Interviewer: How does a nanobody grip a largely helical surface where acidic side chains lie among arginines, alanines and a tryptophan? That is the problem at this site on a bacterial DinB-like domain-containing protein.

The target is: MTPSAPEALPVLSRTPGTLDALLRGLGSGWTERREGPGTWSPREVVGHLLDAERVNWLPRLRAILHGDGVFPPFDRSAHLETYREWTLDDLLDAFAAERTRSLDELAGFRLSPADLERQGTHPEFGTVTAGQLLATWAVHDLDHLVQITRTMAGGSREAVGPWRAYLRVLENGDG

The starting binder is: QVQLQESGGGLVQPGGSLRLSCAASGTTLKRKALGWYRQAPGKERELVASIYPKDMASYAESVEGRFTISRDNVKNTLYLQMNSLKPEDTAMYYCRDWRSNSWGQGTQVTVSS

Computed backbone of the complex, before any changes:
Amino acid sequence: MTPSAPEALPVLSRTPGTLDALLRGLGSGWTERREGPGTWSPREVVGHLLDAERVNWLPRLRAILHGDGVFPPFDRSAHLETYREWTLDDLLDAFAAERTRSLDELAGFRLSPADLERQGTHPEFGTVTAGQLLATWAVHDLDHLVQITRTMAGGSREAVGPWRAYLRVLENGDG
Amino acid sequence: QVQLQESGGGLVQPGGSLRLSCAASGTTLKRKALGWYRQAPGKERELVASIYPKDMASYAESVEGRFTISRDNVKNTLYLQMNSLKPEDTAMYYCRDWRSNSWGQGTQVTVSS
């Protein structure tokens, strides 16, 4: 998929509903479990998605389009403190609201193909483009959906018995 | 049906203050992500303030330190306190509920010397 605003939008627009349908109303055994020490629960992953939505994607795009191109820093783990006392329902609601705001703002930029080639400076990767940023935004949603579903599935490794041999989500722990 | 209605706009001198209100019906504003936008003549609508669950707030750089977003859960009303107003703050101001994608009808703020 060539990164462009029209091609990223269908994925980005669906993530809030997907998370809501997957997570809201489940018991804590699904939503608060971790794969191991130092990893995030599904609730904490939603918090990360919310924090990135607030401080990462559009601020960086605005830097490329209207600023000096230098990306603001992003603390990957700040959500653990910022949203410590937020419920999963709070996080799901806020993420859906921020994604709607983000997509309205993105549409308002009316990005051209030339705009997608404009460059920014990532603090670790150096020179990147607006097109790469938008593609990464969409794939980042997908990457965290995998993380959430893998974390949830891992709690049932023993319960599925011999069927674990066919369940790829349970195979990654063995390498 | 979510309905939002802004009020409190008006004509004010530079340096003055106004407080905008956004009354909601059909939903509660408690714990919601909500925002205030403005649209100046000939310009696109821009987000000036947002409020999140636990009343965490964000502001556009152009209004930081001058505007304050807040809500009153008893009155089910969102507020924007605007201080030290400047001619460039002249715009139609809208409140928005992102979850329902609902907008108010707007209230005009005019800052003129």

Designer: It has to cover nonpolar patches while giving buried charges suitable partners. Every structure and every shift in binding here is a computed prediction, unconfirmed by experiment. Each step is compared with the parent, the best design so far, and numbering is sequential along each chain.

Interviewer: What does Y52H do in CDR2?

Designer: It ranks lower. The tyrosine lies against target E98 and hydrogen-bonds to it. With the smaller histidine, the binder cannot be placed reliably, so the cause is unclear.

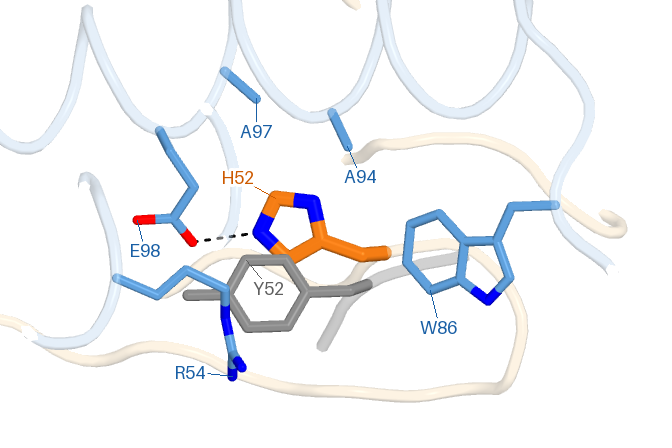
Y52H is shown near target R54, W86 and E98, with the old side chain gray, the new one orange and target residues blue. Here and below, any dashes link polar atoms that lie close in one sampled model; the text counts only contacts that most of the models share.

Interviewer: And S50T, also in CDR2?

Designer: That brings a large predicted gain and becomes the parent. Neither side chain makes a stable target contact, and binder S58 loses its hydrogen bond to target R54, so contacts don't explain it. Threonine's extra methyl may steady the local backbone.

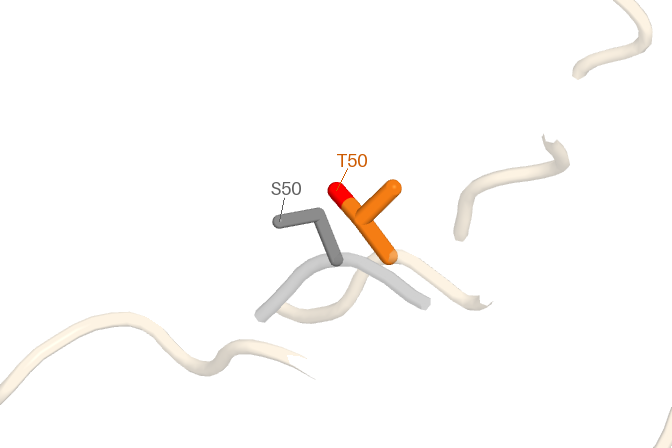
S50T is shown with no target residue close enough to draw.

Interviewer: What about R96P in CDR3?

Designer: The modelled interaction gets much weaker. The arginine forms a salt bridge with target D104, while the variant has no dependable placement. Proline removes the charge, but it may also distort the base of the loop.

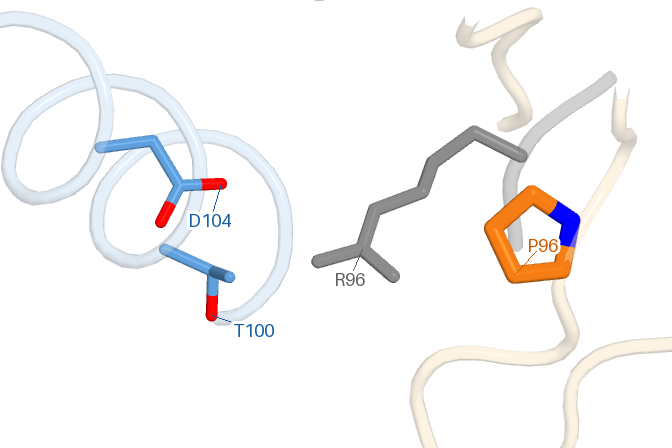
R96P is shown with target T100 and D104.

Interviewer: How does A33S fare in CDR1?

Designer: It ranks higher and is carried forward. Both side chains only graze target A94 and A97. Binder R99 gains contact with target A96 and loses a salt bridge to target D20, a trade that doesn't clearly explain the result.

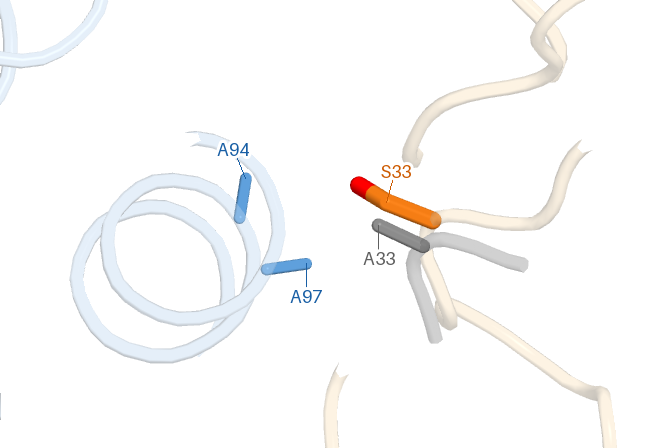
A33S is shown with target A94 and A97.

Interviewer: And R31G, in the same loop?

Designer: The ranking hardly moves, so the parent stays. Glycine gives up the salt bridge to target D90, but binder K54 forms one instead, which may compensate.

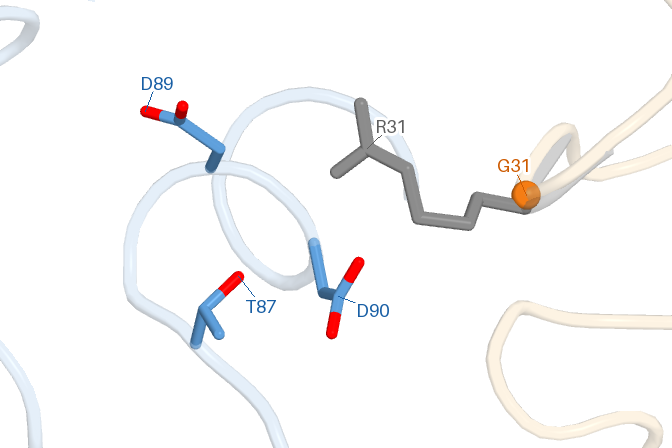
R31G is shown with target T87, D89 and D90.

Interviewer: What happens with Y52L and P53R in CDR2, plus R99Y in CDR3?

Designer: A large predicted loss. In the parent, Y52 hydrogen-bonds to target R54 and E98, P53 rests against target W86, D90 and A94, and R99 pairs with target D93. The variant's placement is uncertain, and no single mutation can be blamed.

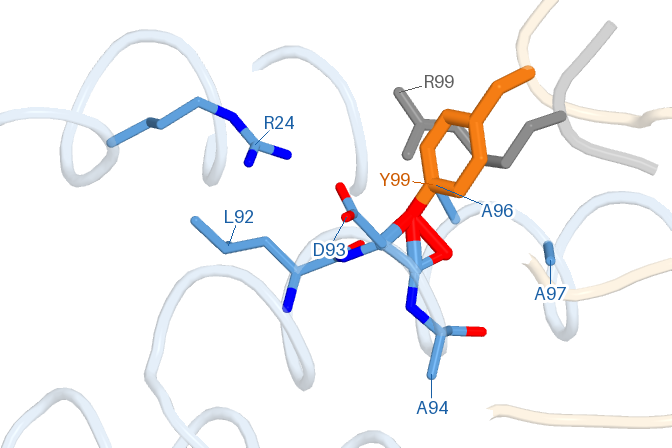
R99Y is shown with target R24, D93, A96 and A97.

Interviewer: What about N101L in CDR3?

Designer: It ranks far lower. Asparagine just brushes target T100, and leucine finds no lasting contact. The binder shifts: its W98 trades target R101 for A96, which binder R99 leaves. The asparagine may therefore help shape the loop.

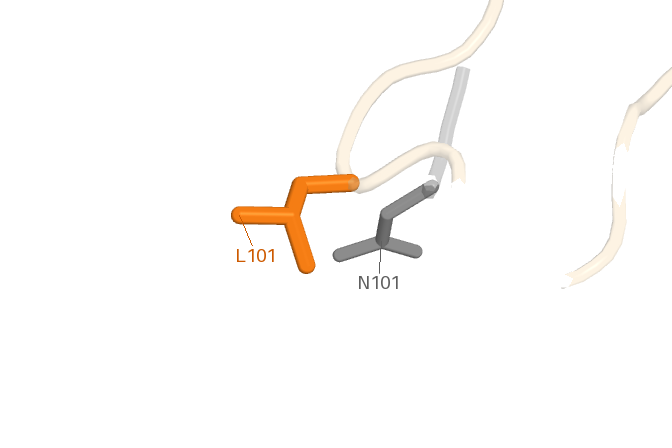
N101L is shown with the old binder laid onto the new pose and no target residue close enough to draw.

Interviewer: And K54F and M56F in CDR2, with R99L?

Designer: The modelled interaction weakens sharply. The parent's K54 and M56 lean on target W86, with M56 also reaching target R54. Two rigid rings might crowd that patch, and leucine cannot pair with target D93, but without a reliable structure these remain guesses.

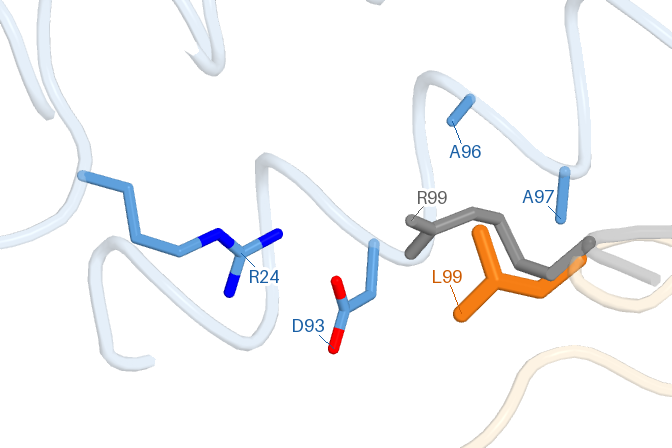
R99L is shown with target R24, D93, A96 and A97.

Interviewer: What does R99V do alone?

Designer: It ranks level with the parent and isn't kept. Valine retains contact with target A96 and A97. It loses the salt bridge to target D93 but also removes a positive charge near target R24, so the effects may cancel.

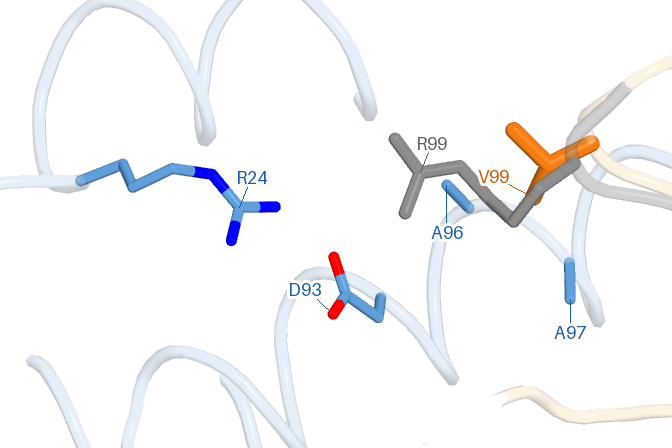
R99V is shown with target R24, D93, A96 and A97.

Interviewer: And R99Y alone?

Designer: That gives a predicted loss. Tyrosine touches target D93 and A97 and hydrogen-bonds to the D93 backbone, but the salt bridge and A96 contact disappear. Since valine manages without the bridge, the ring's fit is the likelier problem.

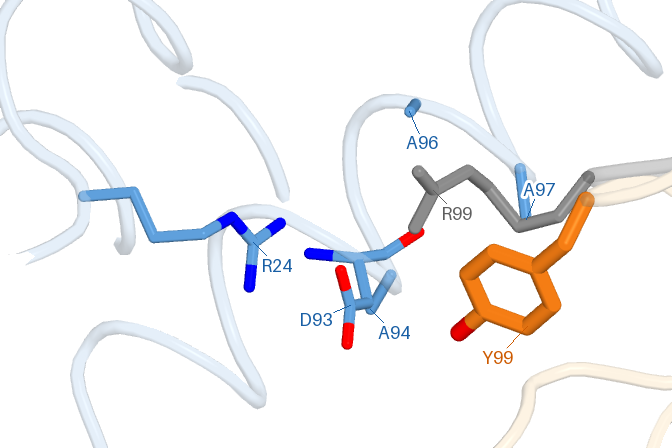
R99Y is shown with target R24, D93, A94, A96 and A97.

Interviewer: How about P53A, K54F and M56F together?

Designer: They rank far lower. All three original residues touch target W86, and the variant has no trustworthy placement. Disturbed packing around that tryptophan is plausible, though the mutations can't be separated.

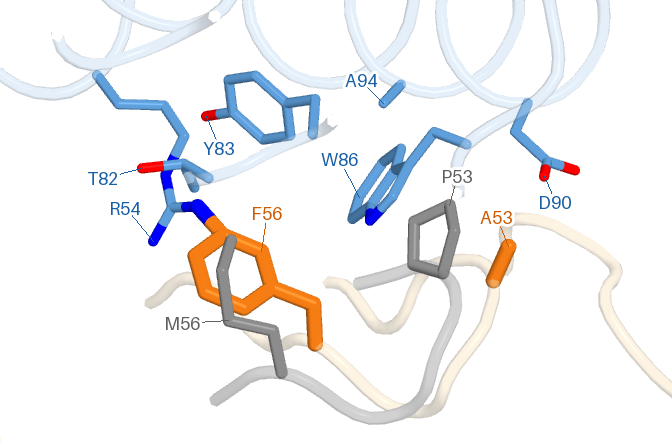
M56F and P53A are shown with target R54, Y83, W86 and D90.

Interviewer: What about Y52L, R96F and N101Q?

Designer: Predicted binding is essentially unchanged, and the parent stays. L52 loses the tyrosine's hydrogen bonds but sits against target R54, W86, A94 and E98. F96 and Q101 make no stable contact. The binder shifts, its S33 hydrogen-bonding to the backbone of target A94 and its L47 reaching target T100. The bridge to target D104 is dispensable here, suggesting that proline itself is the trouble in R96P.

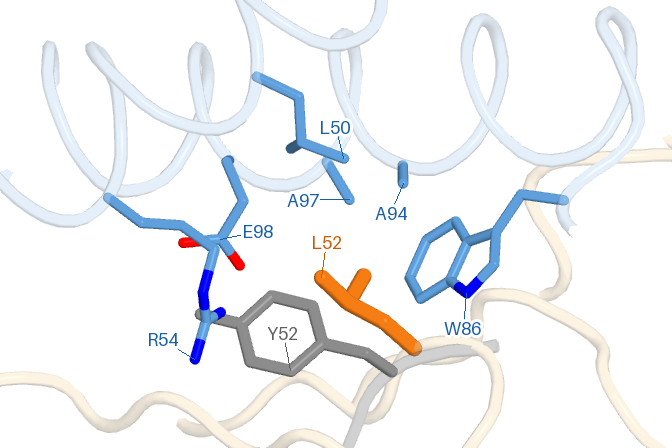
Y52L is shown with target R54, W86, A94 and E98.

Interviewer: And R31Y?

Designer: The modelled interaction gets weaker. Tyrosine only skims target D90, and binder K54 takes over the salt bridge. Glycine allows that same exchange without penalty, so the ring's bulk may be responsible.

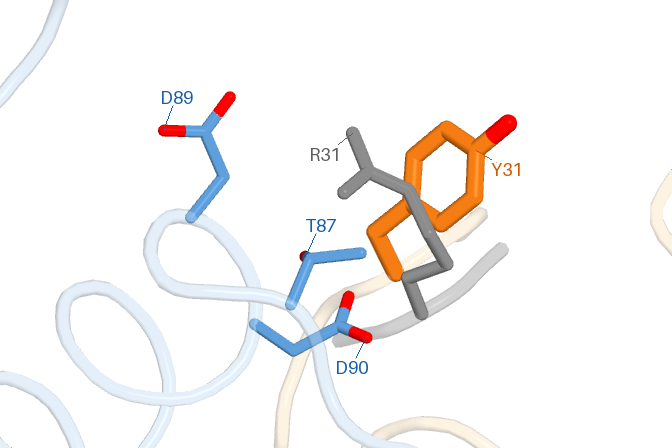
R31Y is shown with target T87, D89 and D90.

Interviewer: What comes of P53Y, K54E and R99K?

Designer: This step brings a large predicted loss. It replaces two binder residues touching target W86 and the one bridging to target D93, and the new contacts can't be trusted. Tyrosine might crowd the site, or glutamate might repel target E85 and D90.

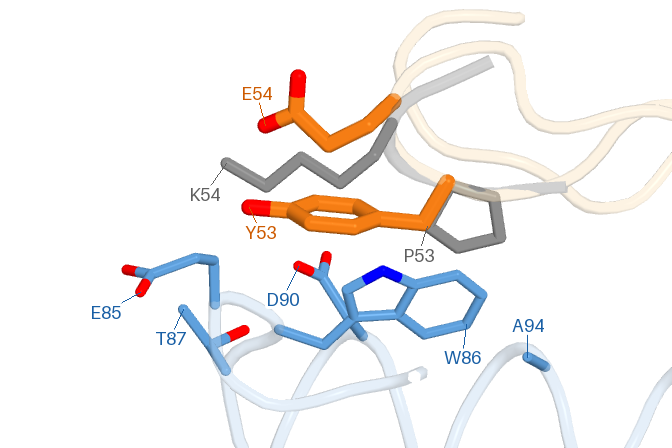
P53Y and K54E are shown on the earlier design's pose with target E85, W86 and D90.

Interviewer: How does Y52D fare?

Designer: It ranks far lower. The ring that covers target R54, W86 and E98 is gone, and no reliable arrangement emerges. Aspartate is probably too short, and its charge may repel E98.

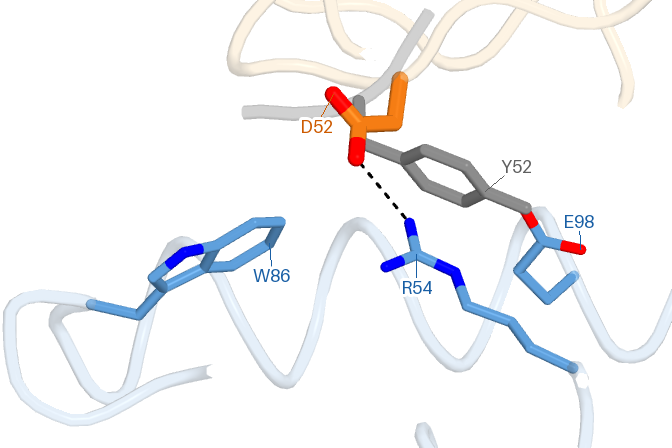
Y52D is shown with target R54, W86 and E98.

Interviewer: And R31G and Y52H with A57I in CDR2?

Designer: The modelled interaction gets much stronger, making this the parent. H52 keeps a hydrogen bond to target E98 and nestles against target W86 and A94, leaving R54. G31 only grazes target D90, and position 57 has no stable contact before or after. The binder shifts: its S33 meets target D93, while its L47 meets target T100 and makes a backbone hydrogen bond to target D104, which loses its bridge to binder R96. Y52H alone ranks lower on the starting design and R31G alone is neutral, so context seems to matter, but no variant isolates A57I.

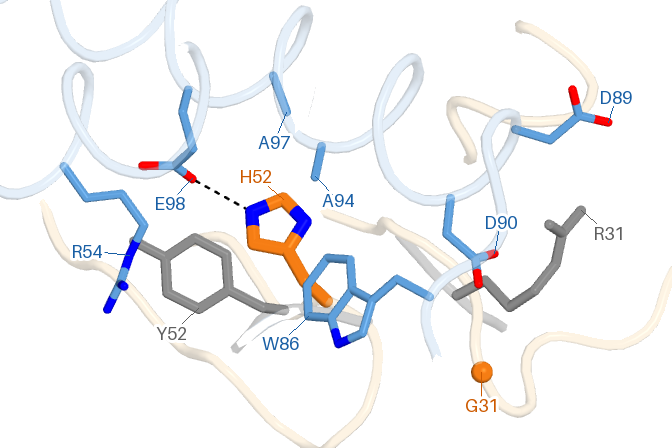
Y52H and R31G are shown with target W86, D90, A94 and E98.

Interviewer: What does H52N do?

Designer: It produces a large predicted loss. Histidine touches target W86, A94 and E98, whereas the asparagine variant can't be positioned with confidence. Asparagine can still form hydrogen bonds, so the missing ring surface may be what counts.

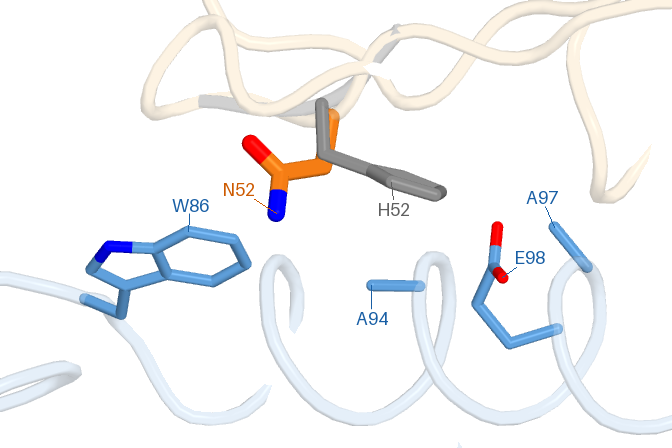
H52N is shown on the earlier design's pose with target W86, A94, A97 and E98.

Interviewer: Which design ranks highest overall?

Designer: The one carrying R31G, A33S, S50T, Y52H and A57I, which ranks far above the start and has a confidently predicted interface.

Its sequence is: QVQLQESGGGLVQPGGSLRLSCAASGTTLKGKSLGWYRQAPGKERELVATIHPKDMISYAESVEGRFTISRDNVKNTLYLQMNSLKPEDTAMYYCRDWRSNSWGQGTQVTVSS

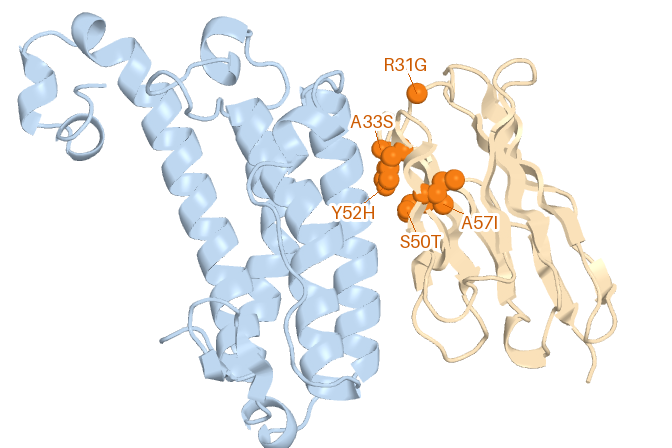
The final complex is shown with the target pale blue, the binder pale orange and side chains that differ from the start as orange spheres.

Interviewer: So what does this target want from a binder?

Designer: The predictions favor covering target W86 with binder H52, P53 and M56, and offering target E98 hydrogen bonds from binder T50, H52 and S58. Position 52 seems to need packing surface: tyrosine serves, as do histidine and leucine in certain combinations.

Small hydroxyl side chains are favored at binder positions 33 and 50, serine and threonine respectively, and glycine at 31 with isoleucine at 57 belongs to the best combination. Binder W98 covers target D93 and A97, while framework Y37 and L47 meet target T100. Around the acidic residues, binder K54 pairs with target E85 and binder R99 with target D90 and D93, though individual salt bridges prove expendable in earlier parents.

The predictions disfavor aspartate or asparagine at binder position 52, tyrosine at 31 or 99, proline at 96, leucine at 101, and the combinations that put bulky side chains at 53, 54 or 56.